# Antibody recognition of a STAS domain

The target was a STAS domain from Oxalobacteraceae: MSFTPTSVFTHENATQQLAAGLAAIDAGQSAFAFNQTNSIDSSAVACMLAWQRHAQQRGVKLEFQQLPINLTNLIALYGVAEFL

The starting antibody Fv (heavy chain H:, light chain L:, each numbered sequentially; target residues carry no prefix) was: VH: DVQLQESGPSLVKPSQTLSLTCSVTGDSIRFGDYSWIRKFPGNRLEYMGYVFGDGAAYYNPSLKSRISITRDTSKNQYYLDLNSVTTEDTATYYCANLPGEYWGQGTLVTVSA VL: DIVLTQSPATLSVTPGNSVSLSCRASQSVSNYLHWYQQKSHESPRLLIKAASELVSGIPSRFSGSGSGTDFTLSINSVETEDFGMYFCQQVKRSPKTFGGGTKLEIK

Modelled complex:
């Protein structure tokens, strides 16, 4: 079972998305699929970093799957791929 | 339109702590990621570190024992503290968002007795 | 640390001519390389991201190419406002590092 962020993932809903992903990690999910996400901004990268840190405190490494190209480009621009 | 502005002392004595503030206007820093970069005399740029949206930070290993980067989201500011400075820390200090799209104007800090 | 070597250190050019600036990485950075311009008494300005993507608002006379270890910034028909310092930056691996810069100056 994987957690799937919503199709819009921007500053407008980042607080809700962050909380949902944290709850998914607490429930034992480690696969995060972005196959439905098509509108993003820098808050998505911030949430991914926070999720990964949260999971790692529990000894789990999240797998981020099916990243849209614009999110991959943001991660590259930020230079934070090594932390995800 | 996002704007960043560095503030703090222009002169610091050796062995003291250099403390700078970056004030951000035009957007909330709550979900942004921000960095400190410095430019030495002779045009060498050094990436000092950054703070993430959740308050966690990454530091250049060359500075790790001396550097702290923090945030206060209620003031929409983030901060640089660099401990135990020497004259080798004389540089122009910039704050920027993590991708490097927005930069402050820079502030020259001289470390001198 | 990944070392970026920029050449030449100084490039003198008559406005209207075209130039190319080189950045070589000590190990592959894929396309995780950015180019900045910095004029006297100004902050760095992002020109090219991800080796070849022109930043919105930057004149089309600027272009970037390369991947892996060898990268080029090209300026077609240099204008007087283009003089200043140019830096490459890799963001593949922490710590992020900058090249030593190329000074573009009037001939």

All structures and binding effects described here were predicted by computation, and none is an experimental observation.

## The light-chain edge and the heavy-chain loops

The first mutant carried L:Ser94→Ile in CDR-L3, where the serine hydrogen-bonded to Glu82 through both backbone and side chain. It underperformed the starting design in silico. No reliable binding mode emerged, plausibly because isoleucine has no hydroxyl to offer the carboxylate.

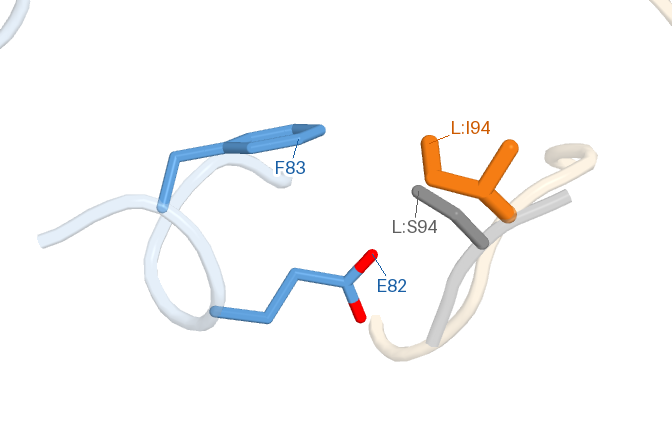
L:Ser94→Ile beside Glu82 and Phe83, with the old side chain gray, the new one orange and target residues blue. Dashes in these pictures mark polar contacts in a single prediction; a bond that most other predictions lack is treated as absent in the text.

The next mutant combined H:Asp33→Arg, H:Phe52→Met and H:Pro99→Ala, one in each heavy-chain CDR. The aspartate grazed Leu49 and Tyr78, the phenylalanine lay against Leu49, Arg53 and Phe83, and the proline met Tyr78. The modelled interface deteriorated, and the antibody's placement became uncertain. A long, charged arginine may have suited the surface around Leu49 poorly, though no change could be blamed alone.

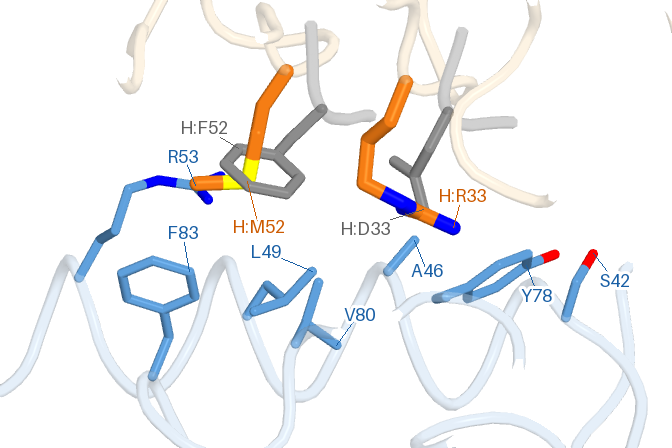
H:Phe52→Met and H:Asp33→Arg near Leu49, Arg53, Tyr78 and Phe83.

H:Ala56→Glu, at a CDR-H2 residue resting on Arg53, was paired with L:Ser94→Val, at the partner of Glu82. Together they were expected to hurt binding. Glutamate might in principle have paired with the arginine, but no dependable complex was found. Valine, like isoleucine, lacks a hydroxyl, making that loss a reasonable suspect again.

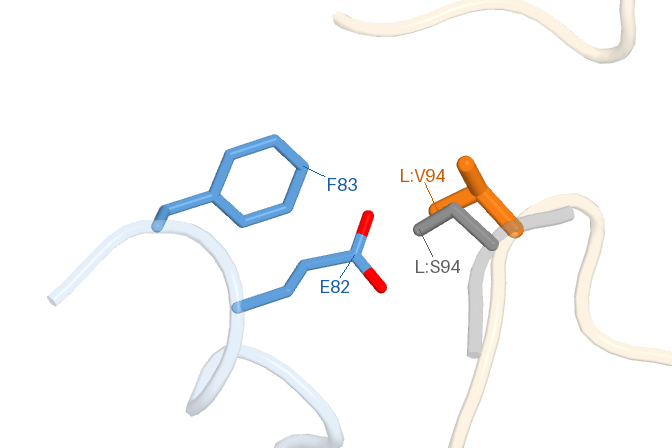
L:Ser94→Val beside Glu82 and Phe83.

H:Phe31→Lys, H:Phe52→Asn and H:Asp54→Ser followed. H:Phe31 covered His11, Ala14 and Thr15; H:Phe52 met Leu49, Arg53 and Phe83; and H:Asp54 touched Ala50 and formed a salt bridge with Arg53. This mutant underperformed in silico and had no well-defined position on the target. Giving up two aromatic rings and an ion pair at once probably removed too much support.

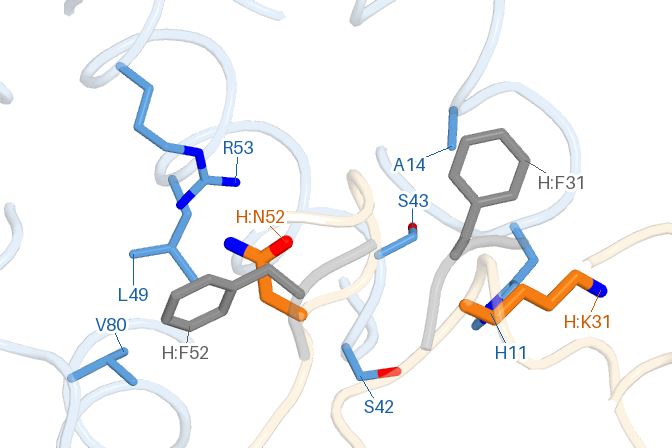
H:Phe31→Lys and H:Phe52→Asn, overlaid on the earlier pose, near His11, Ala14, Leu49 and Arg53.

## Around Leu77 and Tyr78

L:His34→Trp replaced a CDR-L1 residue that leaned on Leu77 and hydrogen-bonded to its backbone. The modelled interface was about as good as before, so the starting design remained the current lead. Tryptophan kept the contact but lost the hydrogen bond, while H:Phe31 gained a contact with Leu18. The bond appeared dispensable, perhaps because the larger ring compensated.

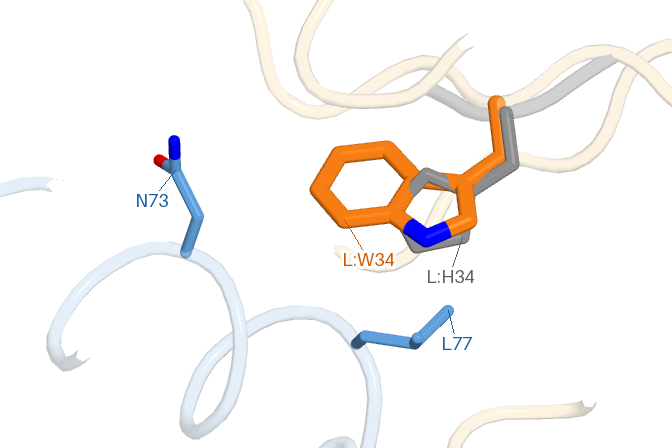
L:His34→Trp near Asn73 and Leu77, with the old binder overlaid on the new pose.

In CDR-H3, H:Leu98→Gly removed a side chain that sat against Tyr78. This change was expected to hurt, and the mutant could not be placed with confidence. Glycine presumably left the tyrosine ring less covered and may also have loosened the loop.

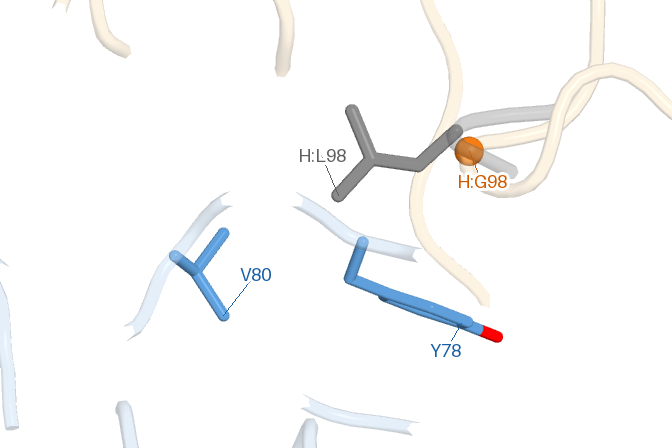
H:Leu98→Gly, overlaid on the earlier pose, near Tyr78 and Val80.

## The helical face opposite CDR-H1 and CDR-H2

H:Phe31→Trp altered the ring lying over His11, Ala14 and Thr15. The modelled interface improved, and this mutant became the current lead. Tryptophan retained those partners and also reached Leu18, Ser43 and Cys47. Its broader indole apparently bridged two helices, filling a surface that phenylalanine had only partly covered.

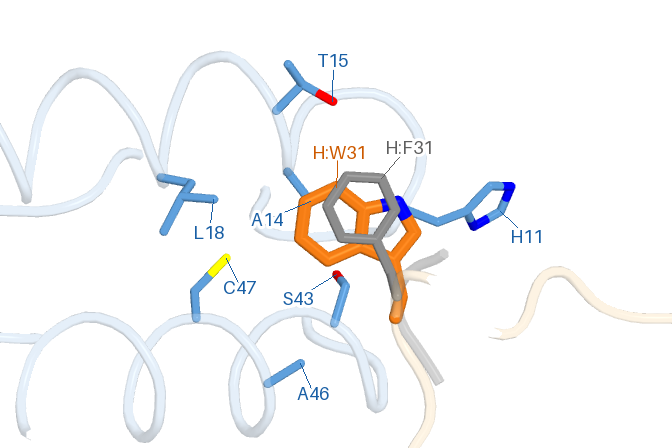
H:Phe31→Trp among His11, Ala14, Thr15, Leu18, Ser43 and Cys47.

H:Phe52→Asn and H:Asp54→Ser were then tried on this background, replacing the ring beside Leu49, Arg53 and Phe83 and the acid paired with Arg53. The mutant underperformed the current lead in silico by a wide margin, with no trustworthy pose. Serine cannot form a salt bridge, which offered a likely explanation, although its effect was not separated from that of the asparagine.

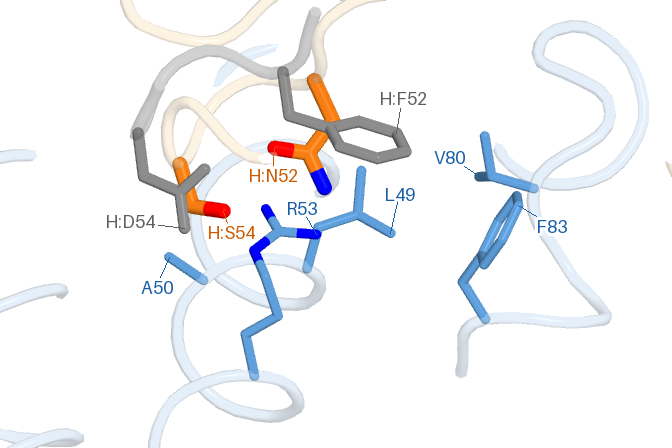
H:Phe52→Asn and H:Asp54→Ser, overlaid on the earlier pose, near Leu49, Ala50, Arg53 and Phe83.

Another mutant joined H:Asp33→Leu with H:Pro99→Ala. The aspartate only skimmed Leu49 and Tyr78, while the proline by now touched both Leu77 and Tyr78. The pair was expected to help greatly, and both changes entered the current lead. Leucine settled against Leu49 and Tyr78, alanine kept the proline's partners, and H:Phe52 lost contact with Phe83. Exchanging a charge for a hydrocarbon in these nonpolar surroundings seemed the likeliest benefit, consistent with the poor showing of arginine alongside the same alanine. Neither change was tested alone, however.

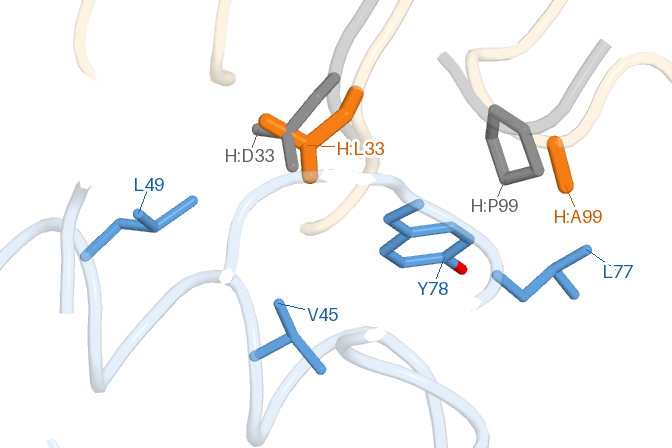
H:Pro99→Ala and H:Asp33→Leu near Val45, Leu49, Leu77 and Tyr78.

H:Trp31→Ser and H:Leu98→Gly took away, respectively, the indole spanning the patch from His11 to Cys47 and the leucine against Tyr78. The modelled interface deteriorated sharply, leaving no credible arrangement of the complex. Glycine had already been unfavorable by itself, and serine was probably too small to stand in for tryptophan.

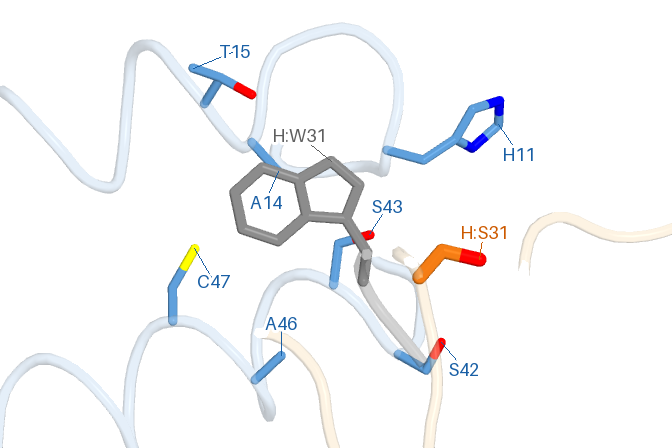
H:Trp31→Ser near His11, Ala14, Thr15, Ser43 and Cys47.

## The surroundings of Tyr78 and Phe83

H:Tyr50→Gly was combined with L:Tyr32→Phe. The heavy-chain tyrosine by then merely brushed Val80 and Phe83, and the light-chain one rested on Ala76. In silico the mutant roughly matched the current lead, and it was not carried forward. Phenylalanine still met Ala76, suggesting that the hydroxyl mattered little, while glycine made no lasting contact. Elsewhere, H:Leu33 gained Ala46 and H:Asp54 gained Ala50, but L:Lys96 lost its hydrogen bond to the Gly79 backbone. These shifts may have offset one another.

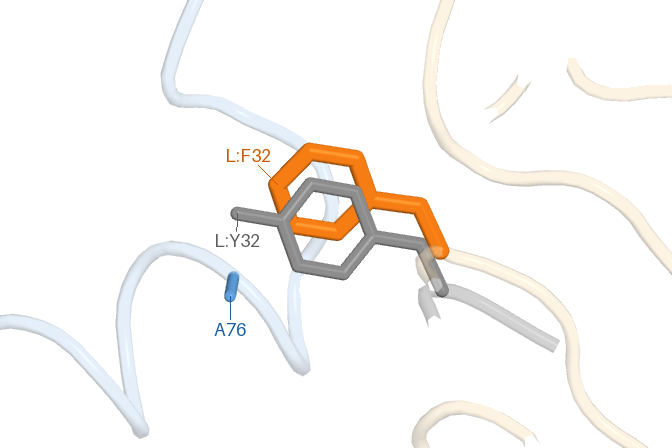
L:Tyr32→Phe beside Ala76.

The next changes were H:Gly32→Asp, H:Phe52→Ser and, in CDR-L2, L:Val55→Met. Neither the glycine nor the valine had a persistent target partner, whereas the phenylalanine lay against Ala46 and Arg53. The mutant outperformed the current lead in silico and replaced it. H:Asp32 contacted Ser42 and Tyr78, hydrogen-bonding to the tyrosine. The H:Trp31 backbone gained hydrogen bonds to Ser42 and the Ser43 backbone, and H:Leu33 reached Ala46. H:Ser52 only grazed Arg53, and L:Met55 stayed clear of the target.

A better-seated CDR-H1 was a plausible cause, though the three changes shared the credit. The ring at H:52 was evidently unnecessary here, which cast more suspicion on the lost H:Asp54 salt bridge in the earlier mutants.

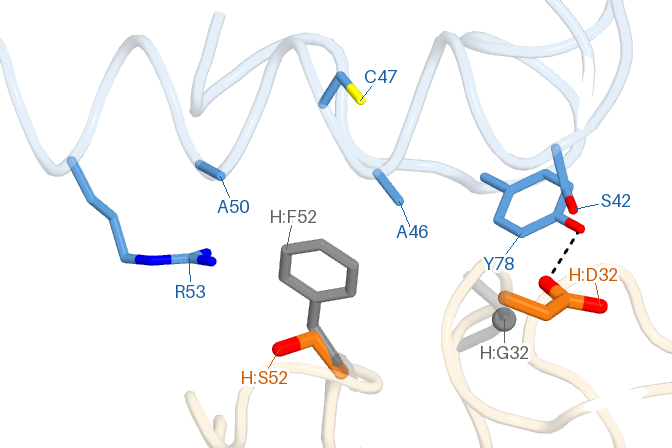
H:Phe52→Ser and H:Gly32→Asp near Ser42, Ala46, Arg53 and Tyr78.

H:Tyr50→Leu revisited the residue in light contact with Val80 and Phe83. This change was expected to hurt. Leucine just reached Val80 and L:Val91 gained Leu77, but H:Asp32 lost its contacts with Ser42 and Tyr78, including the hydrogen bond. Since glycine had been tolerated in an earlier pairing, the missing ring was an insufficient explanation. The branched leucine may instead have disturbed the fit of CDR-H1.

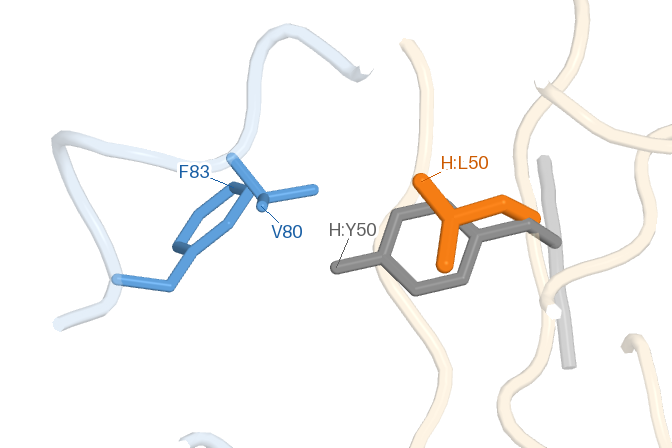
H:Tyr50→Leu beside Val80 and Phe83.

H:Asp32→Ala and H:Leu33→Asp moved the CDR-H1 acid along by one position. H:Asp32 had engaged Ser42 and Tyr78, and H:Leu33 had covered Ala46, Leu49 and Tyr78. The modelled interface deteriorated severely, and no convincing pose remained. Probably the placement of the acid mattered: at H:32 it could accept a hydrogen bond, whereas at H:33 it faced largely nonpolar neighbors.

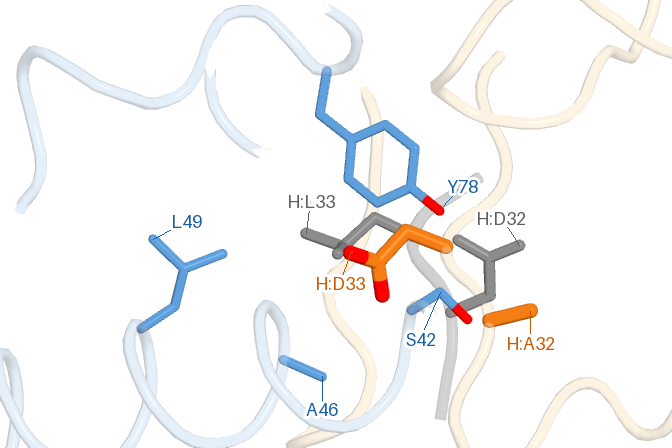
H:Leu33→Asp and H:Asp32→Ala near Ser42, Ala46, Leu49 and Tyr78.

H:Glu101→Ile in CDR-H3 came with L:Glu53→Pro in CDR-L2. Both glutamates were peripheral, the first just reaching Leu77 and Tyr78 and the second Asn73. The mutant outperformed the current lead in silico, and both changes were kept. Isoleucine only brushed Leu77 and proline made no consistent contact, so the contacts did not explain the gain. Removing unpaired charges from the rim may have contributed.

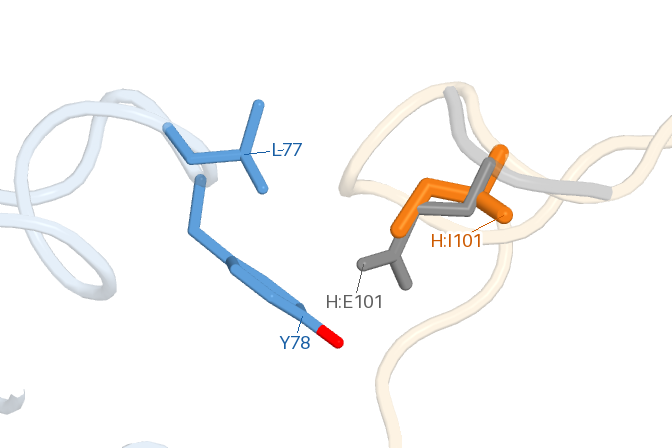
H:Glu101→Ile beside Leu77 and Tyr78.

## The whole interface

That mutant was the best design overall, with a confidently modelled interface, and it far outperformed the starting antibody in silico. It carried H:Trp31, H:Asp32, H:Leu33, H:Ser52, H:Ala99, H:Ile101, L:Pro53 and L:Met55.

Its sequence was: VH: DVQLQESGPSLVKPSQTLSLTCSVTGDSIRWDLYSWIRKFPGNRLEYMGYVSGDGAAYYNPSLKSRISITRDTSKNQYYLDLNSVTTEDTATYYCANLAGIYWGQGTLVTVSA VL: DIVLTQSPATLSVTPGNSVSLSCRASQSVSNYLHWYQQKSHESPRLLIKAASPLMSGIPSRFSGSGSGTDFTLSINSVETEDFGMYFCQQVKRSPKTFGGGTKLEIK

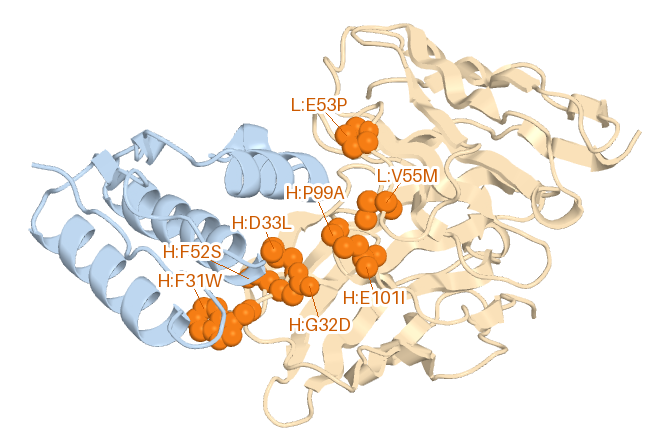
The final complex, with the target pale blue, the binder pale orange and side chains that differ from the start as orange spheres.

The predictions favored a largely nonpolar center with well-placed polar partners. CDR-H1 did best with a broad aromatic at H:31 over His11, Ala14, Thr15, Leu18, Ser43 and Cys47, a short hydrogen-bond acceptor at H:32 for Tyr78, and an aliphatic side chain at H:33 against Ala46, Leu49 and Tyr78. H:Leu98 and H:Ala99 added cover for Tyr78, while L:His34 and the framework residue L:Lys49 met Leu77, L:Tyr32 met Ala76, and L:Val91 and L:Lys96 held Gly79. At the edges, the favored designs kept an acid at H:54 for Arg53 and a hydroxyl at L:94 for Glu82.

The modelled results argued against glycine at H:98, isoleucine or valine at L:94, and leucine at H:50. On the evidence of combined changes only, they also disfavored a charge at H:33, a nonaromatic polar residue at H:31, and loss of the salt bridge to Arg53.